Side-chain replacements in an antibody Fv modelled against a CopY family regulator

The target was a CopY family transcriptional regulator from Eubacteriales.

Target sequence: MRTRLSQTEHEIMEFFWDAQKEYDFKELMQHFNEDGGKEWKKQTLNTFLSRLLDKGLLKRRMEGRKAYYRYRLDRKQYEQEKAKEVLENGYDGKISHFIAALTGNDSISDADEQELMEYIQKM

Starting Fv, numbered sequentially along each chain: VH: QVQLQQSGPRLVRPSQTLSLTCAISGDSISNVYHDWSWIRQSPSRGLEWLGRTNAGDSGDNDYAVSVKSRITVNPDTSRNQFTLQLNSVTPEDTALYYCARTGVGLTRRAFSYWGQGTLVTVSS VL: QSALTQPASVSGSPGQSITISCTGTSSNIGQFEGVTWYQQHPDKAPKVLLYYVSERPSGVSSRFSGSKSGNTASLTISGLQAEDQADYHCSSLDDNGGWVFGGGTKLTVL

Computed backbone of the complex, before any changes:
Amino acid sequence: MRTRLSQTEHEIMEFFWDAQKEYDFKELMQHFNEDGGKEWKKQTLNTFLSRLLDKGLLKRRMEGRKAYYRYRLDRKQYEQEKAKEVLENGYDGKISHFIAALTGNDSISDADEQELMEYIQKM
Amino acid sequence: QVQLQQSGPRLVRPSQTLSLTCAISGDSISNVYHDWSWIRQSPSRGLEWLGRTNAGDSGDNDYAVSVKSRITVNPDTSRNQFTLQLNSVTPEDTALYYCARTGVGLTRRAFSYWGQGTLVTVSS
Amino acid sequence: QSALTQPASVSGSPGQSITISCTGTSSNIGQFEGVTWYQQHPDKAPKVLLYYVSERPSGVSSRFSGSKSGNTASLTISGLQAEDQADYHCSSLDDNGGWVFGGGTKLTVL
Repeated sequence: MRTRLSQTEHEIMEFFWDAQKEYDFKELMQHFNEDGGKEWKKQTLNTFLSRLLDKGLLKRRMEGRKAYYRYRLDRKQYEQEKAKEVLENGYDGKISHFIAALTGNDSISDADEQELMEYIQKM
Repeated sequence: QVQLQQSGPRLVRPSQTLSLTCAISGDSISNVYHDWSWIRQSPSRGLEWLGRTNAGDSGDNDYAVSVKSRITVNPDTSRNQFTLQLNSVTPEDTALYYCARTGVGLTRRAFSYWGQGTLVTVSS
Repeated sequence: QSALTQPASVSGSPGQSITISCTGTSSNIGQFEGVTWYQQHPDKAPKVLLYYVSERPSGVSSRFSGSKSGNTASLTISGLQAEDQADYHCSSLDDNGGWVFGGGTKLTVL
């Protein structure tokens, strides 16, 4: 599934989602290596960034020879796509099928059930 | 399933604005995770990606450099459609215009859904 | 003019294998795995044959395969059939956030 992130890819995306600004490559190297304790070579970071660009989660713009990175989809949009993939891959794209699986095989907690019902009622 | 239906004029005069509309069924234009795009095709240039909707919060680089100064692609959530406006057209903008959307999951970065195409001629 | 270079035409006989090349740069094919091949029959919209270099959508024959090395992607069609006669386009993600395409290759089956 192309929306799955490795642990490292997710860590990188959490950085961008929290920061909400552009970063150049040197700033990212400094953040993850010197501030974050990684020991990445430039090729290692570039590989992760390229994977995230491939997945459509980052954007890159060039200013001369210098690349700048920012998120393309925010955390909410990413989580919505993950939820859609779960429904499509296992539940025929239907929320009712997903709910049936949750309630049909195991009990949903009373607290979770109440929270779900309250959310539906606000809709 | 997802269907894209195009409409708009087939003849536009030089210096005017080319306007096309893509109506969506089976999905929502508010789904900004997909790339909702315009792509054109001509014998001299083949396929060209022109731009995508700017409904997300990251508006940078939503348009191809070659047309960026003249193009606008807008969503219309109330009618579940999106539009192309290409200003100051010349005969070089004569092409078959498609609207298209990327696929879901494994095909997300490939255009799996295409409109029927609209051949637009720019001439006097 | 096209950002990606494809041969203008290729031909082959039924049963043969053919390969279509697609050459870009480090700003597109060299950087990204988001490389797609489209098949286009006359008067039809393009159809995805392969995405992500070598992945086949459901319903696409295993006769179509793809690979990439450096800045060049390749589409191979084995066991060539008459219905394979079409135009073939490659595309890649581009480092400016969009897509670039090849000029297309006309395949003739003889």

All structures and outcomes described here were computed predictions, and none was tested by experiment.

1. Light-chain p.Gln31Gly ranked worse than the starting design, which remained the parent, the best design so far. The replacement removed a polar side chain from CDR-L1, but neither molecule could be placed reliably on the target, so contacts offered no explanation.

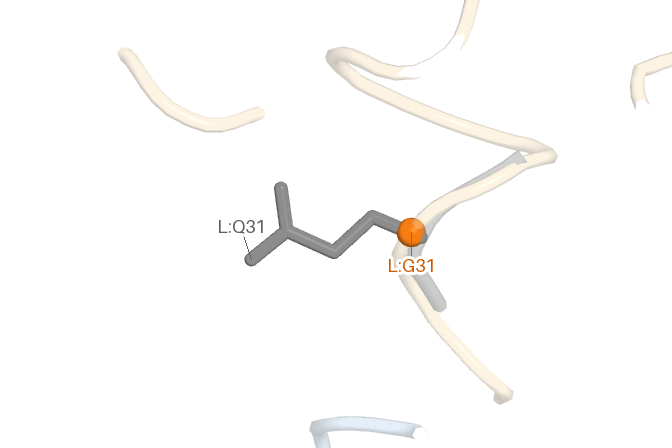
Light-chain p.Gln31Gly, with the old binder laid onto the new pose, the old side chain gray and the new orange; target residues, otherwise blue, are too distant to be drawn. Each close-up shows one of several predicted models, with close polar atoms joined by dashes; the text goes by what most predictions agree on, which may be fewer bonds.

2. Heavy-chain p.Asn54Glu brought a large predicted gain and became the parent. The Fv now took up a defined pose, in which Glu54 of CDR-H2 lay against target Lys59 and Arg72 and formed salt bridges with them. A carboxylate, with longer reach than the neutral asparagine, probably anchored the loop to this basic patch.

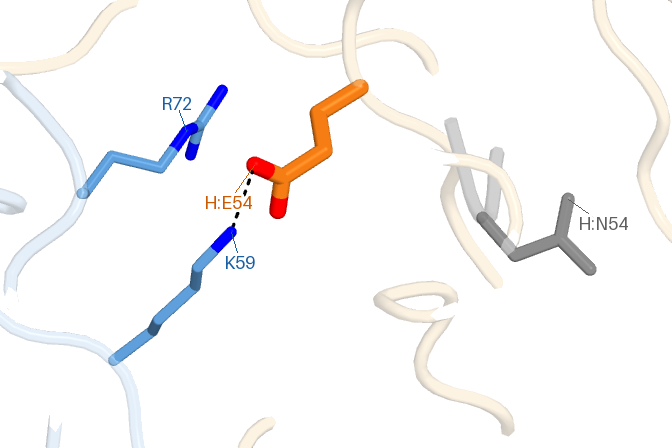
Heavy-chain p.Asn54Glu with target Lys59 and Arg72, the old binder laid onto the new pose.

3. Heavy-chain p.Val32Leu and light-chain p.Phe32Tyr together ranked far worse and were dropped. In the parent, the valine touched target Gln77, and the phenylalanine rested on target Ser50, Leu53 and Asp54. The variant had no dependable pose. Either enlarged side chain might have crowded the helix it faced, but their effects could not be separated.

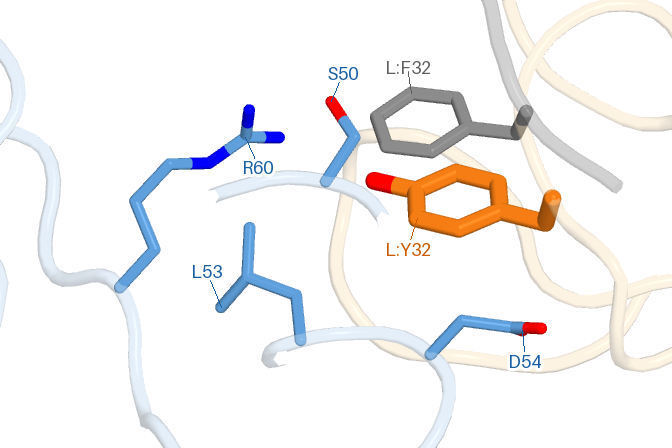
Light-chain p.Phe32Tyr with target Ser50, Leu53, Asp54 and Arg60.

4. Heavy-chain p.Leu106Asn left the ranking essentially unchanged, and the parent was kept. The CDR-H3 leucine contacted target Thr3, Glu81, Lys82 and Glu85, with its backbone hydrogen-bonded to Glu81. Asparagine stayed against Glu81 and Glu85, bonded to the Glu81 backbone and reached target Arg2 through its own backbone. Polar bonds apparently offset the reduced packing on this charged surface.

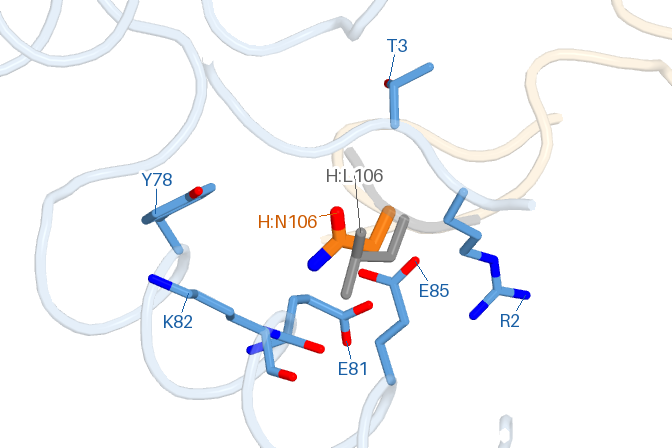
Heavy-chain p.Leu106Asn with target Arg2, Thr3, Glu81, Lys82 and Glu85.

5. With heavy-chain p.Tyr33Arg, the modelled interaction became much weaker, and the replacement was discarded. The CDR-H1 tyrosine had lain across target Leu73, Gln77 and Glu81 and hydrogen-bonded to the Gln77 backbone. Although arginine could in principle pair with Glu81, no credible complex emerged, suggesting that a flexible cation could not stand in for the ring.

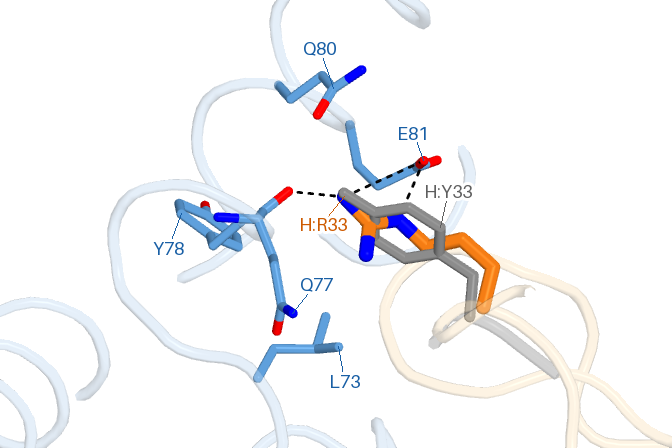
Heavy-chain p.Tyr33Arg with target Leu73, Gln77 and Glu81.

6. Light-chain p.Glu33His caused a large predicted loss and was not retained. The glutamate had bonded to target Asp54 only through its backbone, which histidine also provides. The contacts therefore did not explain why the variant lacked a reliable pose.

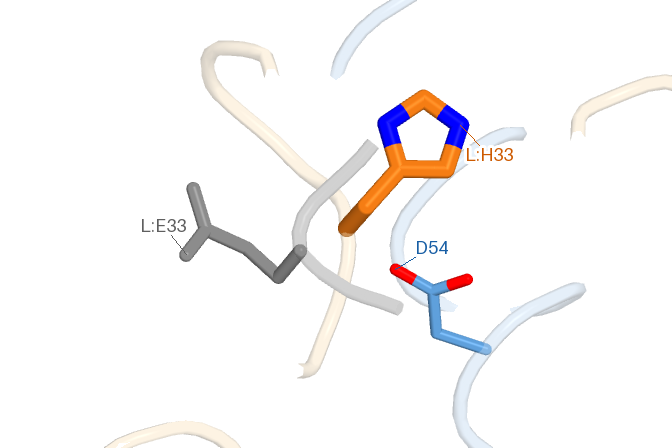
Light-chain p.Glu33His with target Asp54.

7. Light-chain p.Gln31Gly, repeated on the current parent, ranked far worse and was set aside. Here the glutamine had hydrogen-bonded to target Ser50, whereas the glycine variant could not be positioned with confidence. Loss of that bond or a more flexible CDR-L1 may have been responsible.

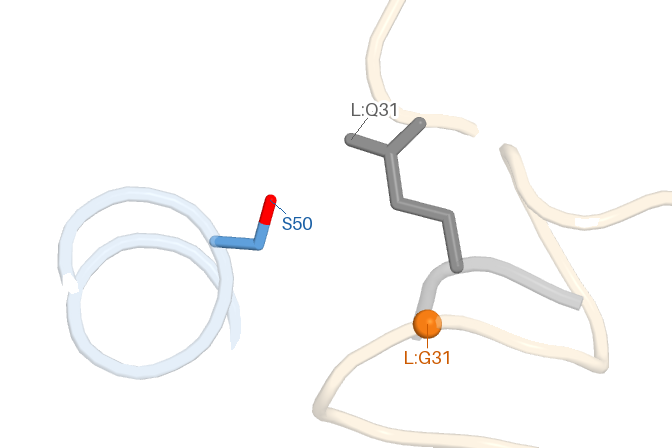
Light-chain p.Gln31Gly with target Ser50, the variant laid onto the parent's pose.

8. Heavy-chain p.Asp35Gln greatly weakened the modelled interaction, so the parent stood. The aspartate had formed a salt bridge with target Arg72, which a neutral amide cannot do, and the variant's placement became uncertain. This pointed to a need for negative charge at the position.

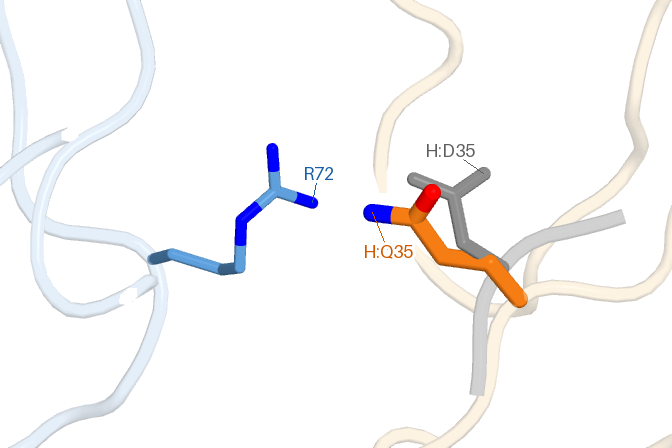
Heavy-chain p.Asp35Gln with target Arg72.

9. Heavy-chain p.Tyr33Asn ranked far worse and was rejected. No trustworthy pose remained. Asparagine can form hydrogen bonds, but it was probably too small to cover target Leu73, Gln77 and Glu81 as the tyrosine had.

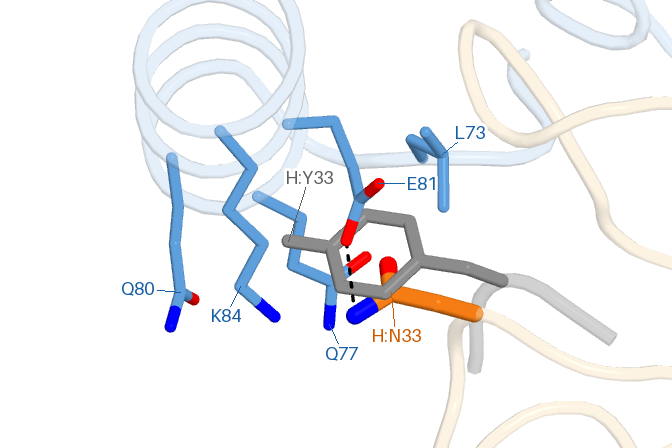
Heavy-chain p.Tyr33Asn with target Leu73, Gln77, Gln80, Glu81 and Lys84.

10. Heavy-chain p.Asp35Glu and p.Thr107Ser together ranked better, and both were carried forward. Glu35 preserved the salt bridge with target Arg72, while Ser107 kept the threonine's backbone and side-chain hydrogen bonds to target Glu81. Nearby, heavy-chain Arg52 no longer sat close to the like-charged Arg72, and heavy-chain Asn61 gained a bond to the backbone of target Arg60, although heavy-chain Asp60 lost its salt bridges with target Lys59 and Arg70. Reduced repulsion may have helped, but neither replacement could be credited alone.

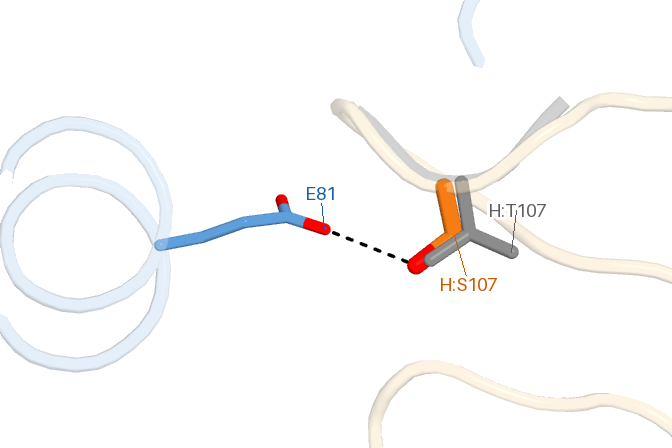
Heavy-chain p.Thr107Ser with target Glu81.

11. Heavy-chain p.Tyr33Asn, applied to the new parent, gave a large predicted loss and was dropped. This time a pose was available: asparagine touched and hydrogen-bonded to target Glu81 but gave up Leu73 and Gln77. Heavy-chain Glu54 also lost its packing against target Arg72, and heavy-chain Leu106 lost its bond to Glu81 and its contact with target Glu85. The ring thus seemed to support neighbouring loops as well.

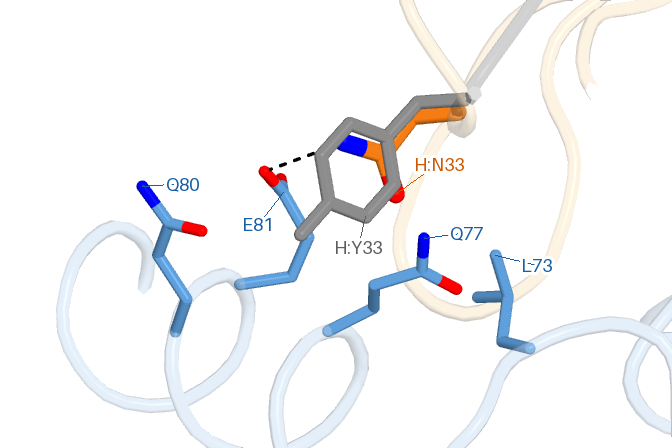
Heavy-chain p.Tyr33Asn with target Leu73, Gln77, Gln80 and Glu81.

12. Light-chain p.Gly34Ser strengthened the modelled interaction and entered the parent. Glycine had offered only a backbone hydrogen bond to target Asp54. Serine kept it, and its hydroxyl also bonded to target Arg2 and to the side chain and backbone of Asp54. This network presumably outweighed the contacts with Asp54 that light-chain Tyr52 and Leu93 lost.

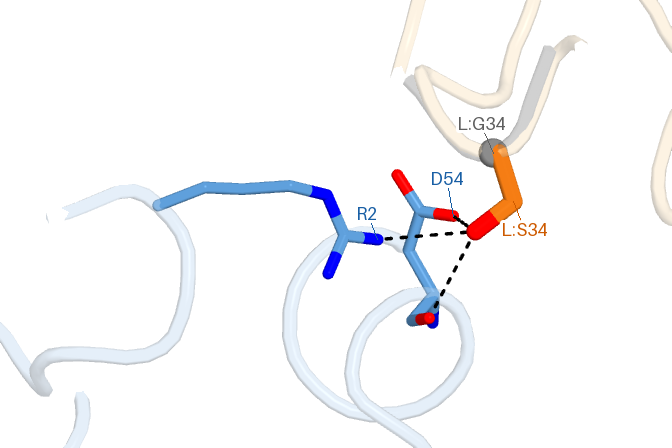
Light-chain p.Gly34Ser with target Arg2 and Asp54.

13. Light-chain p.Gln31Tyr ranked far worse, and glutamine was retained. Tyrosine still touched target Ser50, but its hydrogen bond went to target Asn46, against which it also lay. Heavy-chain Asp57 gained a salt bridge with target Arg70, while heavy-chain Glu54 lost its packing against target Arg72. The bulky ring may have disturbed the fit beyond its own loop.

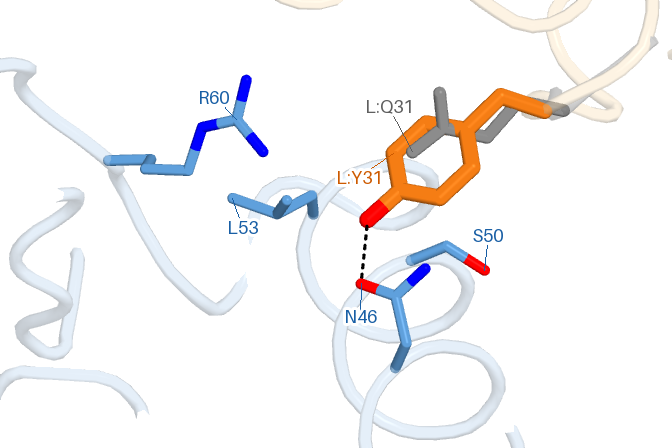
Light-chain p.Gln31Tyr with target Asn46, Ser50, Leu53 and Arg60.

14. Heavy-chain p.Gly105Asp produced a large predicted loss and was discarded. The glycine had joined CDR-H3 to target Lys55 by a hydrogen bond between backbones. Aspartate lost this bond and placed negative charge near target Glu81. The pose shifted, probably through repulsion or crowding, removing the packing of heavy-chain Glu54 and Val104 against target Arg72 and Leu73, respectively, and the bond from heavy-chain Leu106 to Glu81.

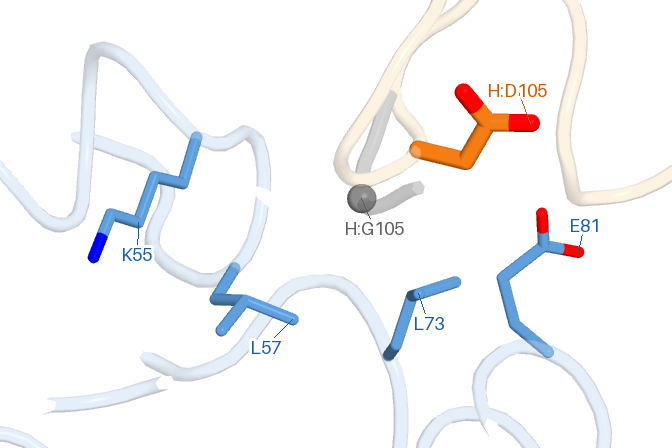
Heavy-chain p.Gly105Asp with target Lys55, Leu57, Leu73 and Glu81.

15. Heavy-chain p.Tyr33Phe combined with light-chain p.Ser34Tyr made the modelled interaction much weaker, and neither was kept. Phenylalanine lacked the hydroxyl that had bonded to the backbone of target Gln77, while tyrosine put a large ring where serine had engaged target Arg2 and Asp54. No reliable pose resulted, and this step alone could not apportion the loss.

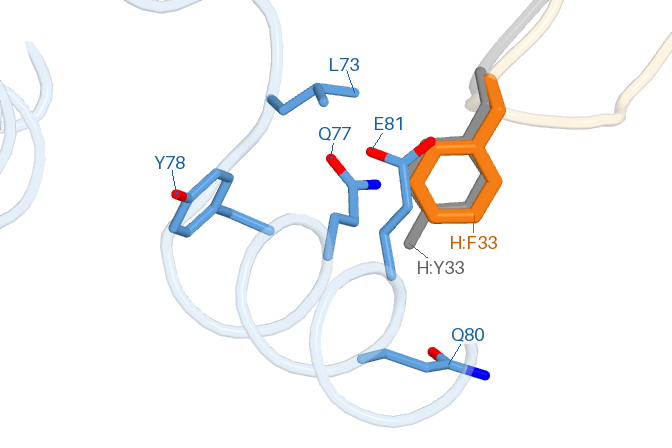
Heavy-chain p.Tyr33Phe with target Leu73, Gln77 and Glu81, the variant laid onto the parent's pose.

16. Heavy-chain p.Val32Asp ranked far worse, leaving the parent in place. Valine had rested against target Gln77 with its backbone bonded to target Arg72, whereas aspartate only hydrogen-bonded to Gln77. Heavy-chain Glu54 lost its salt bridges with target Lys59 and Arg72, along with its packing against the latter. A new bridge from heavy-chain Asp57 to target Arg70 apparently could not compensate.

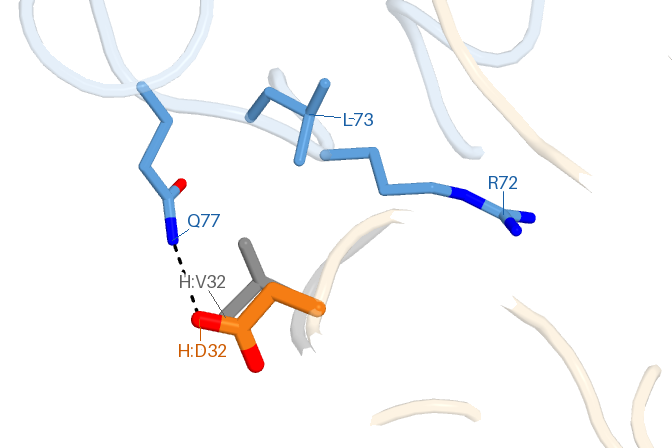
Heavy-chain p.Val32Asp with target Arg72, Leu73 and Gln77.

17. Heavy-chain p.Tyr33Phe and p.Asn61Gly together ranked about level with the parent and were not adopted. Phenylalanine still covered target Leu73, Gln77 and Glu81, without the hydrogen bond. Asn61 had only grazed target Arg60, Arg61 and Met62; glycine made no lasting contact, and heavy-chain Asp60 gained a bond to the Met62 backbone. Unless the replacements offset each other, the ring mattered more than its hydroxyl, making light-chain p.Ser34Tyr the likelier cause of the loss in step 15.

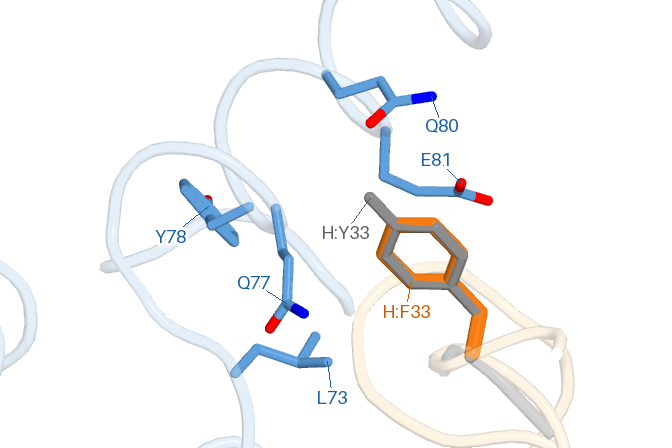
Heavy-chain p.Tyr33Phe with target Leu73, Gln77, Tyr78, Gln80 and Glu81.

The best design overall came from step 12 and carried heavy-chain p.Asp35Glu, p.Asn54Glu and p.Thr107Ser with light-chain p.Gly34Ser. It ranked far better than the start, and its interface was predicted with moderate confidence.

Final Fv: VH: QVQLQQSGPRLVRPSQTLSLTCAISGDSISNVYHEWSWIRQSPSRGLEWLGRTEAGDSGDNDYAVSVKSRITVNPDTSRNQFTLQLNSVTPEDTALYYCARTGVGLSRRAFSYWGQGTLVTVSS VL: QSALTQPASVSGSPGQSITISCTGTSSNIGQFESVTWYQQHPDKAPKVLLYYVSERPSGVSSRFSGSKSGNTASLTISGLQAEDQADYHCSSLDDNGGWVFGGGTKLTVL

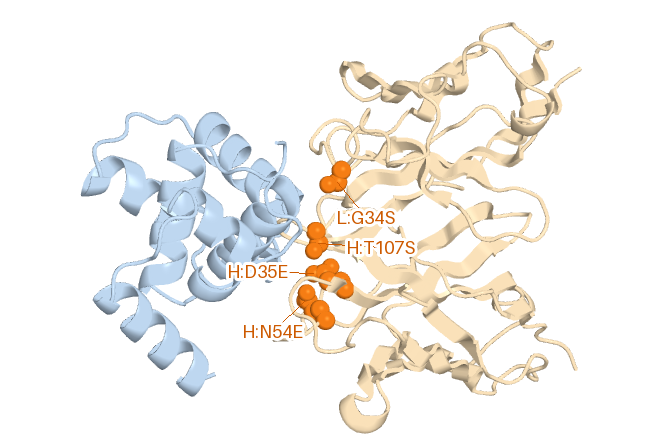
The final complex, with the target pale blue, the binder pale orange and side chains that differ from the start as orange spheres.

The predictions favored acidic side chains facing the target's basic patch: glutamate at heavy-chain position 54 for Lys59 and Arg72, and a carboxylate at heavy-chain position 35 for Arg72. Around target Leu73, Gln77 and Glu81, they favored an aromatic ring at heavy-chain position 33 beside a compact, nonpolar Val32. In heavy-chain CDR-H3, Gly105 bonded to the target backbone and a small hydroxyl residue at position 107 engaged Glu81, while position 106 accepted leucine or asparagine. Val104 and Arg109 of that loop also contacted the target but were never varied. On the light chain, the models preferred Gln31 facing target Ser50, Glu33 left in place, and a small hydrogen-bonding serine at position 34 facing target Arg2 and Asp54. They argued against neutralizing the heavy-chain acids at positions 35 and 54, removing the ring at heavy-chain position 33, or placing aspartate at heavy-chain positions 32 or 105. Glycine or tyrosine at light-chain position 31 was also disfavored, as was, less certainly, a bulky ring at light-chain position 34.